The binder covers a surface where helices, strand edges and loops meet, offering hydrophobic patches, exposed backbone and scattered charges. That surface belongs to a bacterial response regulator, from the family that pairs a CheY-like receiver domain with a winged-helix DNA-binding domain.

Here is the target sequence: MRPVLLVEDNPDDEQLTLRSLRKSNIANPVLIARNGEEALTILSELKLLPAVVLLDLKLPKLDGFEVLRQIRTSPKLKSLPVVILTSSSEDRDIIESYDSGANSYVRKPVDFTQFVEAVSQLGLYWTLVNNSPP

And here is our starting minibinder, 73 residues long: GYTKATKAEIKELAADYLKAQFPDDPEKQAEELGETLEDVLSLPMWAFYNPDTDVDYDIVKENGEYYYKEVAN

Modelled complex:
């Protein structure tokens, strides 16, 4: 089963995001990166790529925009679904104006309704909740 | 807090996760365990969910040692 990659440096936001995933019936393993460099290293080392990347923009070391840019320029990674975790509506406007290559956005703190909407618009929700289809 | 874990304990956590995900398919459980365990032992931080108990096991690798914490959802 493909993991979810969560790129988040704040442990409180990590825990809230994990809880929201589980409330959404997403039982996938979650691999956690605490900064942008760690995220890219993990993506280079994984044999089974994640089903989705949940990417905080405000990260130490390498920021989330640069992580996203490197994902999109990598032949191996360029098709990965990426959901941006944003702190405010102002950040969302900036993301949209820069044509960032993100697939969707969720405002933090992550709640289960917003998350389900974001992954449903990507067509990923049923894949994530139906790891063993009937 | 975190509890220090042996590799055998990490294998048990991964096996429990796979049993919960594929409850009627022990062949699939065994197939996935080899791949899952390899990734968990090589990468720094994971959360494995058990839907039967509604608990995440947060697994951290630090300096060649493994630790876990139970997180109820």
């Amino acid at each position: 089963m493909r993991p979810v990659l969560l790129v988040e440096d704040n442990p409180d936001d990590e825990q809230l995001t994990l809880r929201s995933l589980r409330k959404s019936n997403i039982a996938n393993p979650v691999l956690i990166a605490r900064n942008g460099e760690e995220a890219l290293t993990i993506l280079s080392e994984l044999k089974l790529l994640p089903a989705v990347v949940l990417l905080d923009l405000k990260l130490p070391k390498l920021d989330g925009f640069e992580v996203l840019r490197q994902i999109r320029t990598s032949p191996k990674l360029k098709s990965l679904p990426v959901v941006i975790l944003t702190s405010s509506s102002e950040d969302r406007d900036i993301i949209e104006s820069y044509d960032s290559g993100a697939n969707s956005y969720v405002r933090k703190p992550v709640d289960f309704t917003q998350f389900v909407e974001a992954v449903s618009q990507l067509g990923l929700y049923w894949t994530l909740v139906n790891n063993s289809p009937p | 807090g975190y509890t220090k874990a042996t590799k055998a304990e990490i294998k048990e956590l991964a096996a429990d996760y796979l049993k919960a995900q594929f409850p009627d398919d022990p062949e699939k459980q065994a197939e996935e365990l080899g791949e899952t365990l390899e990734d968990v032992l090589s990468l720094p931080m994971w959360a494995f969910y058990n839907p039967d108990t509604d608990v995440d096991y947060d697994i951290v690798k630090e300096n060649g040692e493994y630790y876990y914490k139970e997180v109820a959802n």

Every structure and binding outcome we will see comes from computation, not experiment. Each variant carries replacements in the binder and is compared with the template, the best design so far.

## Variant 1: Phe22Tyr and Pro44Ala

We begin with two loop replacements, Phe22Tyr and Pro44Ala. Phe22 only grazes the target's Asn131, while Pro44 rests against its Ile42. The short version: likely worse binding.

Tyr22 brushes the target's Met1, Ala44 finds no steady partner, and hydrogen bonds to the target's Asn131 and Arg22 disappear. Proline's ring may help shape its loop, but we cannot separate the two replacements.

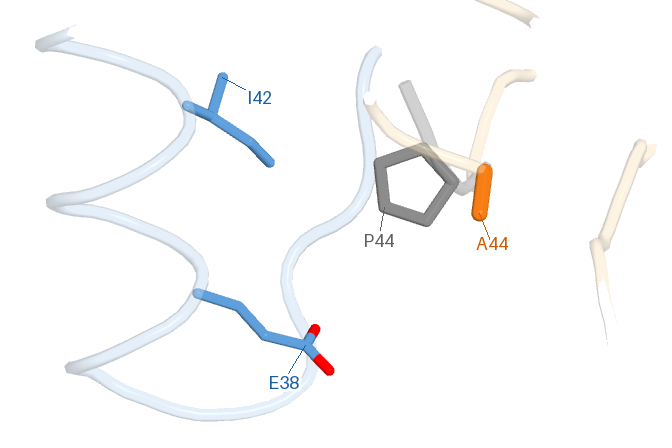
Pro44Ala near the target's Glu38 and Ile42, with the old side chain gray, the new one orange and target residues blue. The close-ups each come from a single predicted structure, whose polar contacts are dashed; the description keeps to bonds found in a majority of the models.

## Variant 2: Asp39Tyr

Asp39, in the binder's second helix, makes only glancing contact with the target's Leu46. We evaluate Asp39Tyr, and the predicted verdict is a large loss.

The variant has no reliable pose, so there are no contacts to explain the drop.

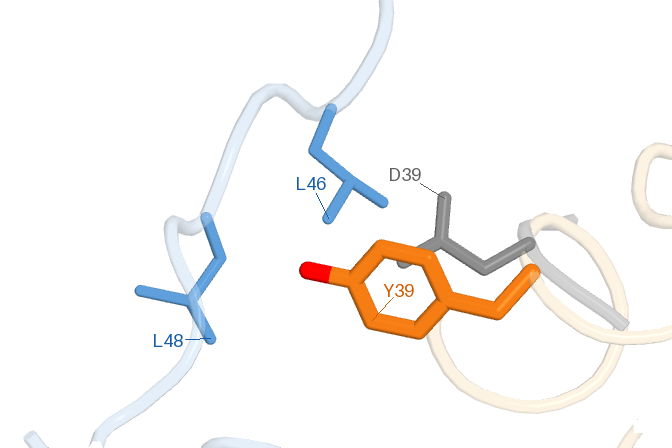
Asp39Tyr with the target's Leu46 and Leu48.

## Variant 3: Leu43Gln

Leu43 sits in a binder loop, against the target's Leu31 and Leu46. Swap in Leu43Gln and we end up with a stronger predicted binder.

Glutamine still touches the target's Leu31, reaches Ile42 and hydrogen-bonds to Glu45, although the binder's Ala47 loses a hydrogen bond to the target's Arg22. A nonpolar stem with a polar tip plausibly suits this rim of a greasy patch. This becomes the template.

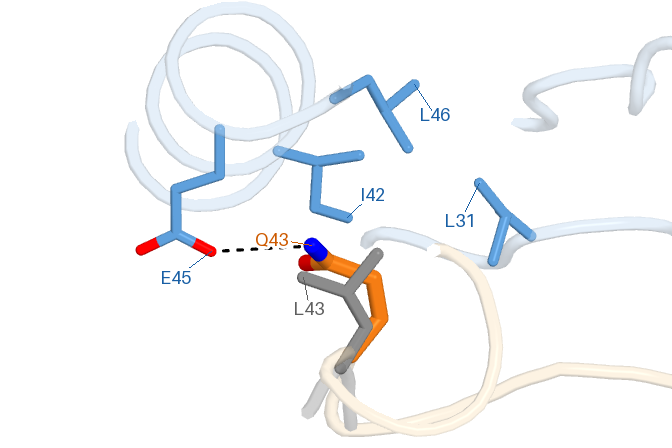
Leu43Gln among the target's Leu31, Ile42, Glu45 and Leu46.

## Variant 4: Tyr17Phe and Asp39Tyr

Now we pair Tyr17Phe with Asp39Tyr. Tyr17, in the first helix, lies against the target's Met1 and Pro29 and hydrogen-bonds to its Ala27 backbone. In this template, Asp39 touches the target's Leu46 and Lys47 and hydrogen-bonds to the backbone of Lys47 and Leu48. In brief, binding is likely worse.

Phe17 keeps the packing but lacks the hydroxyl for a hydrogen bond. Tyr39 turns toward the target's Pro3 and Pro29 and bonds to the Met1 backbone. Either replacement could be responsible, since both give up polar contacts.

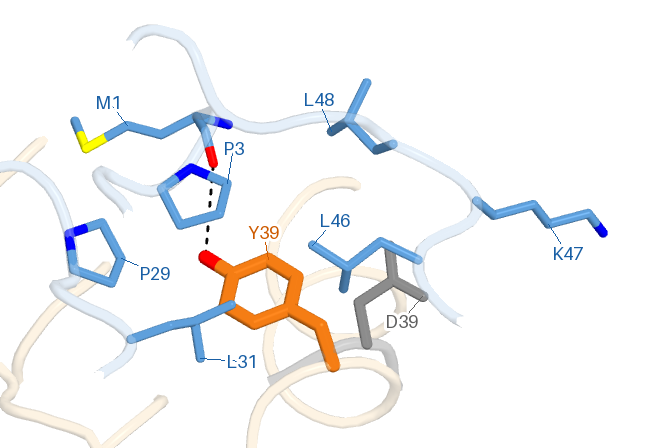
Asp39Tyr with the target's Met1, Pro3, Pro29, Lys47 and Leu48.

## Variant 5: Trp46Met

Trp46, on the binder's second strand, leans on the target's Leu31. For Trp46Met, the computed verdict is neutral.

Methionine only skims the target's Val30, Leu31 and Ile32, so the big ring seems dispensable. The template keeps tryptophan.

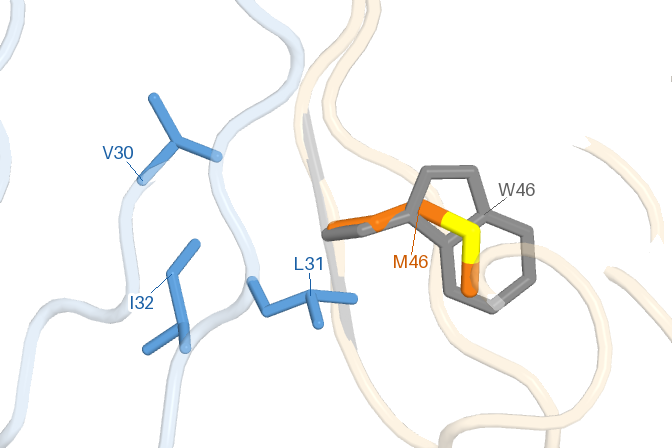
Trp46Met beside the target's Val30, Leu31 and Ile32.

## Variant 6: Met45Arg

Next door, Met45 pairs backbone to backbone with the target's Ile32 and contacts Ile32 and Arg34. Put in Met45Arg and the binder is predicted to bind more strongly.

Arginine preserves both interactions with Ile32 and adds a salt bridge to the target's Glu14, which probably outweighs the like charge of nearby Arg34. The binder's Asp56 also meets the target's Leu18. We carry Arg45 forward.

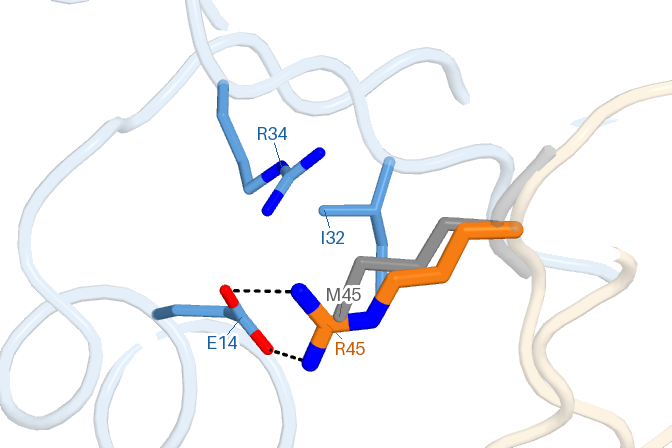
Met45Arg with the target's Glu14, Ile32 and Arg34.

## Variant 7: Gln21Asn

Gln21, in the first helix, touches the target's Met1 and hydrogen-bonds to its Asn131. The short version for Gln21Asn: likely no change.

The shorter amide keeps Met1 but loses the hydrogen bond, and the binder's Tyr17 loses its own. Those bonds may be worth little, or a new contact between the binder's Phe22 and Met1 may compensate. Gln21 stays.

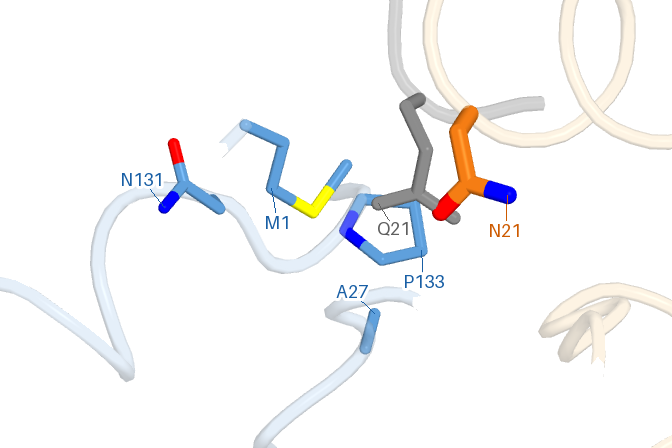
Gln21Asn near the target's Met1, Ala27 and Asn131.

## Variant 8: Asp39Tyr

We try Asp39Tyr alone on the current template, where aspartate bonds to the backbone of the target's Lys47 and Leu48. The predicted verdict: a large loss.

Tyrosine lies against the target's Pro3 and Leu46 without those bonds, and the binder's Thr36 and Val40 lose their packing. A new salt bridge from the binder's Glu38 to Lys47 is no rescue. The bulky ring probably displaces the helix.

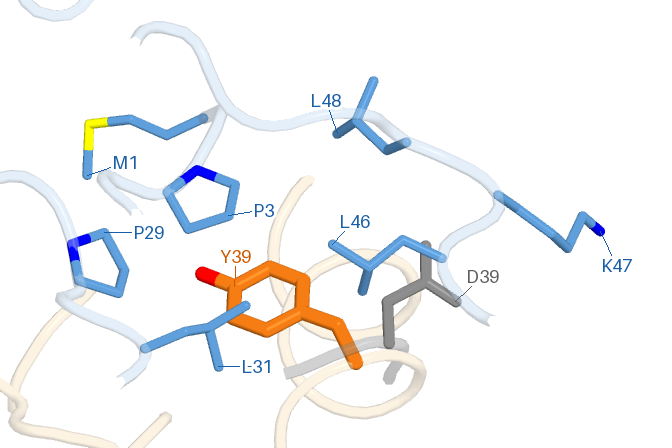
Asp39Tyr with the target's Pro3, Leu46, Lys47 and Leu48.

## Variant 9: Glu35Gln

Glu35, in the second helix, has no lasting contact with the target. Swap in Glu35Gln and the modelled binder ends up much weaker.

Glutamine has no partner either. Some contacts form elsewhere, while the binder's Glu32 lets go of the target's Met1 and Tyr17 loses its hydrogen bond. The negative charge may help position the helix from a distance, but local contacts do not explain this result.

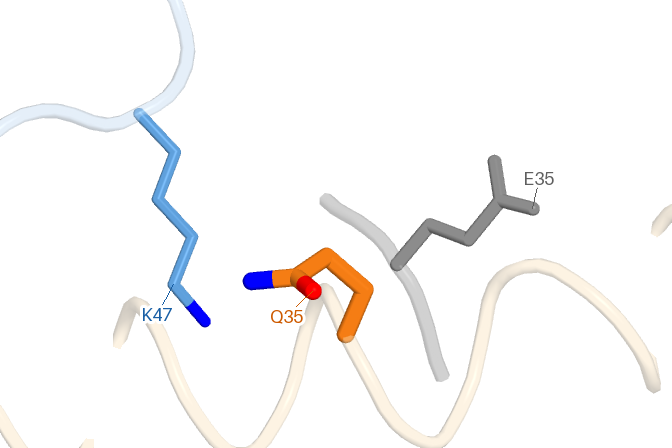
Glu35Gln near the target's Lys47, with the old binder laid onto the new pose.

## Variant 10: Gln21Asn and Tyr49Gly

Here Gln21Asn comes with Tyr49Gly. Gln21 contacts the target's Met1 and Asn131, and Tyr49, on the second strand, covers its Arg22 and Ala27. In short, we expect worse binding.

Both new residues make only faint contact, and the binder's Tyr17, Thr36 and Val40 lose packing, though its Asp58 gains a hydrogen bond to the target's Gln15. Since Gln21Asn alone looks neutral, suspicion falls on glycine, which removes a ring and tends to destabilize strands.

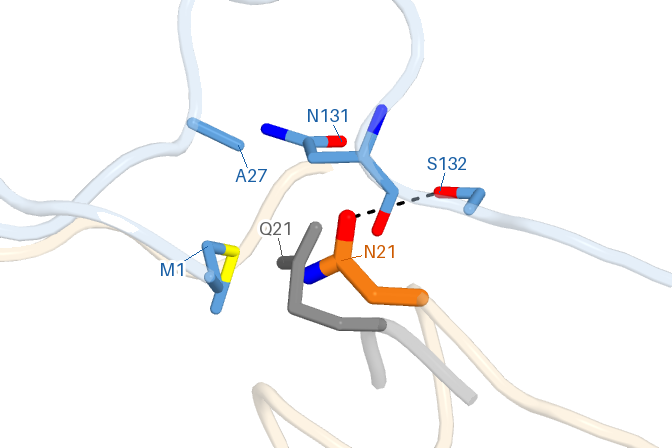
Gln21Asn with the target's Met1, Ala27, Asn131 and Ser132.

## Variant 11: Asp39Leu and Asp56Glu

Asp39 holds the backbone of the target's Lys47 and Leu48. Asp56, on the third strand, touches the target's Leu18 and forms a salt bridge with its Arg22. We evaluate Asp39Leu with Asp56Glu, and the computed verdict is a large loss.

Glu56 retains the bridge but not the Leu18 contact. Leu39 just brushes the target's Leu46, and the binder's Val40 leaves the target's Pro3 and Pro29. Leucine's side chain cannot hydrogen-bond, making it the likelier cause, though this pair cannot settle that.

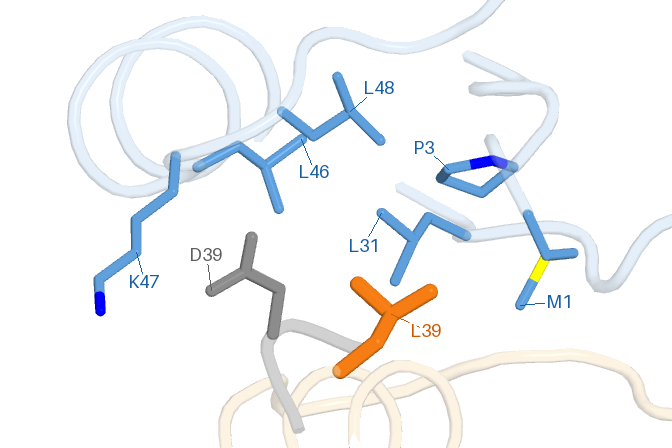
Asp39Leu near the target's Leu46, Lys47 and Leu48.

## Variant 12: Glu32Asn

Glu32, in the second helix, rests on the target's Met1 and hydrogen-bonds to its backbone. With Glu32Asn in place, the binder is predicted to be weaker.

Asparagine hardly reaches Met1, and the binder's Thr36 and Val40 lose contacts too. Both length and charge change here, and either might matter.

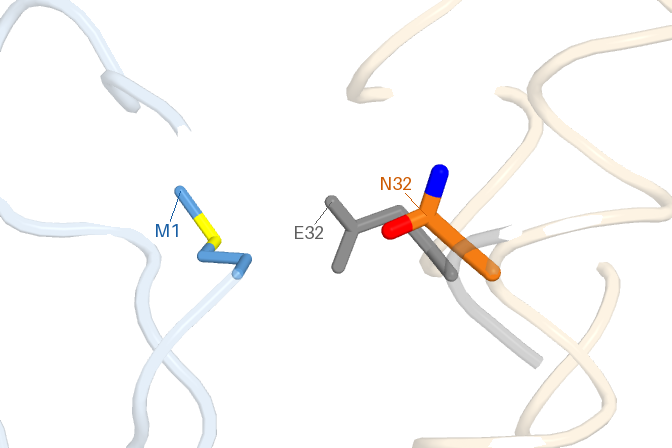
Glu32Asn beside the target's Met1.

## Variant 13: Trp46Phe and Phe48Met

On the second strand, Trp46 meets the target's Leu31 and Phe48 meets its Pro29. The short version for Trp46Phe with Phe48Met: likely better binding.

Each new side chain keeps the same partner. The binder's Phe22 gains the target's Met1, Tyr17 trades its hydrogen bond to the target's Ala27 for packing, and Asn73 leaves the target's Arg19. A smaller ring and a flexible chain may let the surfaces settle together, but neither earns the credit alone. Both enter the template.

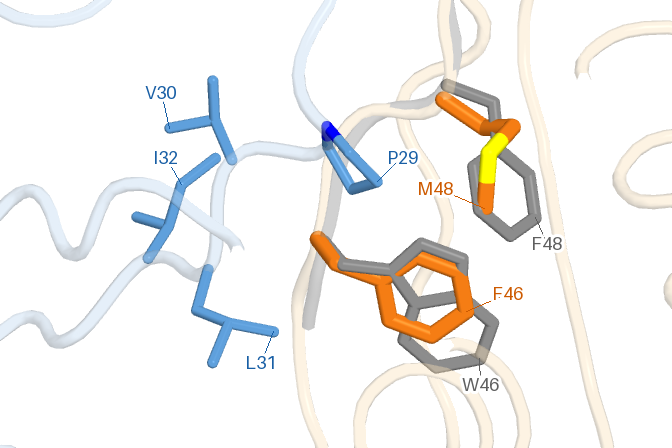
Trp46Phe and Phe48Met along the target's Pro29, Val30, Leu31 and Ile32.

## Variant 14: Asp39Leu

Now comes Asp39Leu by itself, at the aspartate that bonds to the backbone of the target's Lys47 and Leu48. The predicted verdict is a loss.

Leucine merely grazes the target's Pro3 and Leu46, and contacts reshuffle elsewhere. As with tyrosine, the likely trouble is that this loop's backbone suits a compact hydrogen-bond acceptor, despite the leucines around it.

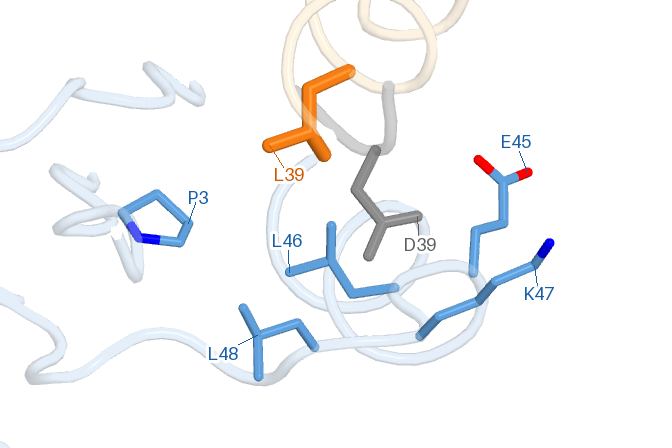
Asp39Leu with the target's Pro3, Leu46, Lys47 and Leu48.

## Variant 15: Asp56Glu

Asp56 lies against the target's Arg22 and forms a salt bridge with it. Swap in Asp56Glu and the design is expected to bind much like the template.

The bridge survives the extra carbon, so charge seems to count more than length. That also points toward Leu39 as the problem in variant 11. We keep aspartate.

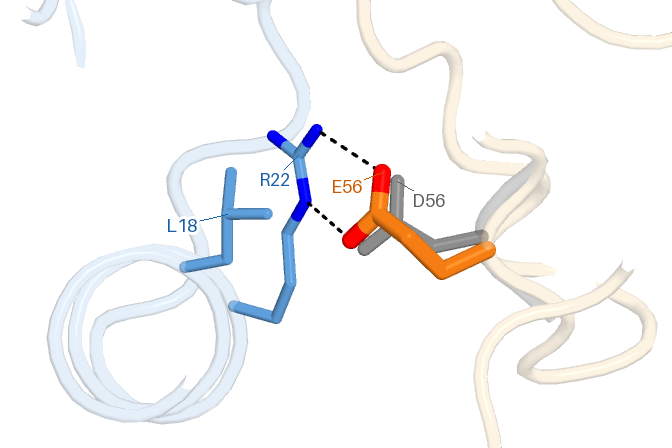
Asp56Glu near the target's Leu18 and Arg22.

## Variant 16: Glu32Gln

Glu32 hydrogen-bonds to the backbone of the target's Met1. The short version for Glu32Gln: likely worse binding.

Glutamine keeps that bond and even adds packing against Met1, so the contacts show no obvious cost. But both amides tried here remove a negative charge, which may be attracted to the amino terminus of the modelled target chain.

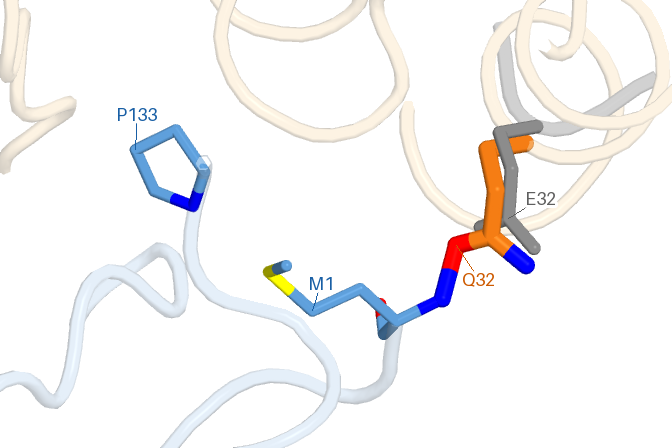
Glu32Gln with the target's Met1 and Pro133.

## Variant 17: Arg45Val and Ala47Leu

Arg45 bridges to the target's Glu14 and pairs with its Ile32, while Ala47 touches the target's Leu18 and pairs with its Val30. We evaluate Arg45Val with Ala47Leu. The computed verdict: a loss.

Backbone pairing survives, and Leu47 adds packing on Val30 and Ile32, but valine cannot make the salt bridge. That loss fits what we see in variant 6, although crowding by leucine could contribute.

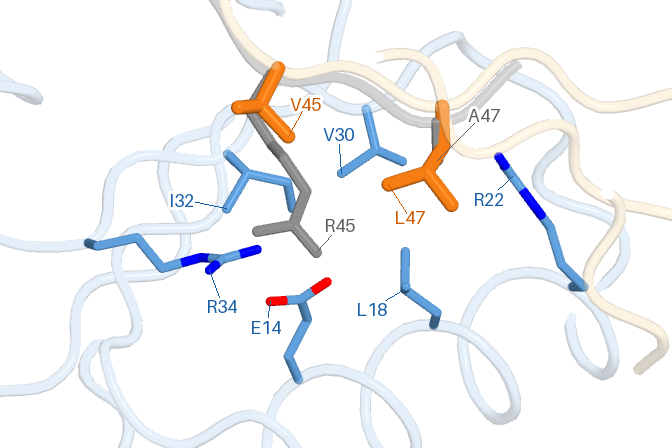
Arg45Val and Ala47Leu with the target's Glu14, Leu18, Val30 and Ile32.

## Variant 18: Asp58Leu

Asp58, on the third strand, sits near the like charge of the target's Glu14. Put in Asp58Leu and predicted binding stays about level with the template.

Leucine removes the charge pairing but scarcely touches the target's Glu14 and Ile32. Perhaps the neighboring Arg45 of the binder already softens the repulsion. Asp58 remains.

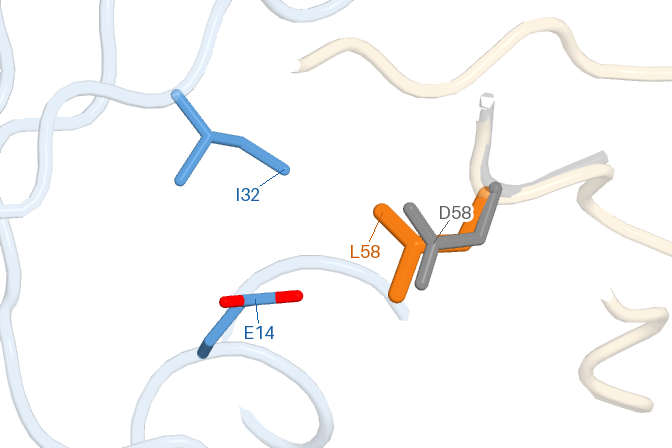
Asp58Leu beside the target's Glu14 and Ile32.

## What this target wants

The best design is variant 13, carrying Leu43Gln, Met45Arg, Trp46Phe and Phe48Met. It is predicted to bind far better than the start, with a confidently modelled interface.

Here is its sequence: GYTKATKAEIKELAADYLKAQFPDDPEKQAEELGETLEDVLSQPRFAMYNPDTDVDYDIVKENGEYYYKEVAN

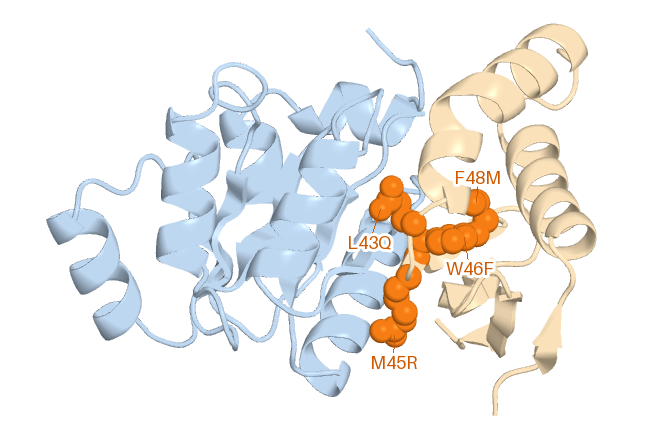
The whole final complex, with the target pale blue, the binder pale orange and side chains that differ from the start as orange spheres.

The predictions favor a binder strand whose positions 45 and 47 pair with the backbone of the target's Ile32 and Val30. Along it, they favor arginine at 45 for the target's Glu14, and phenylalanine at 46 together with methionine at 48 over the target's Leu31 and Pro29. Binder position 43 prefers glutamine to leucine, although its hydrogen bond to the target's Glu45 is absent from the final model. The binder's Tyr49 and either acid at 56 attend to the target's Arg22.

On the helical side, the binder's Tyr17, Thr36 and Val40 cover the patch around the target's Met1, Pro3 and Pro29. The predictions favor Asp39 against the backbone of the target's Lys47 and Leu48, with glutamate at binder positions 32 and 35, while positions 21 and 58 tolerate the replacements tried. They argue against bulky or greasy side chains at 39, against neutralizing that helix's acids at 32 and 35, and, less directly, against stripping away Arg45 or Tyr49.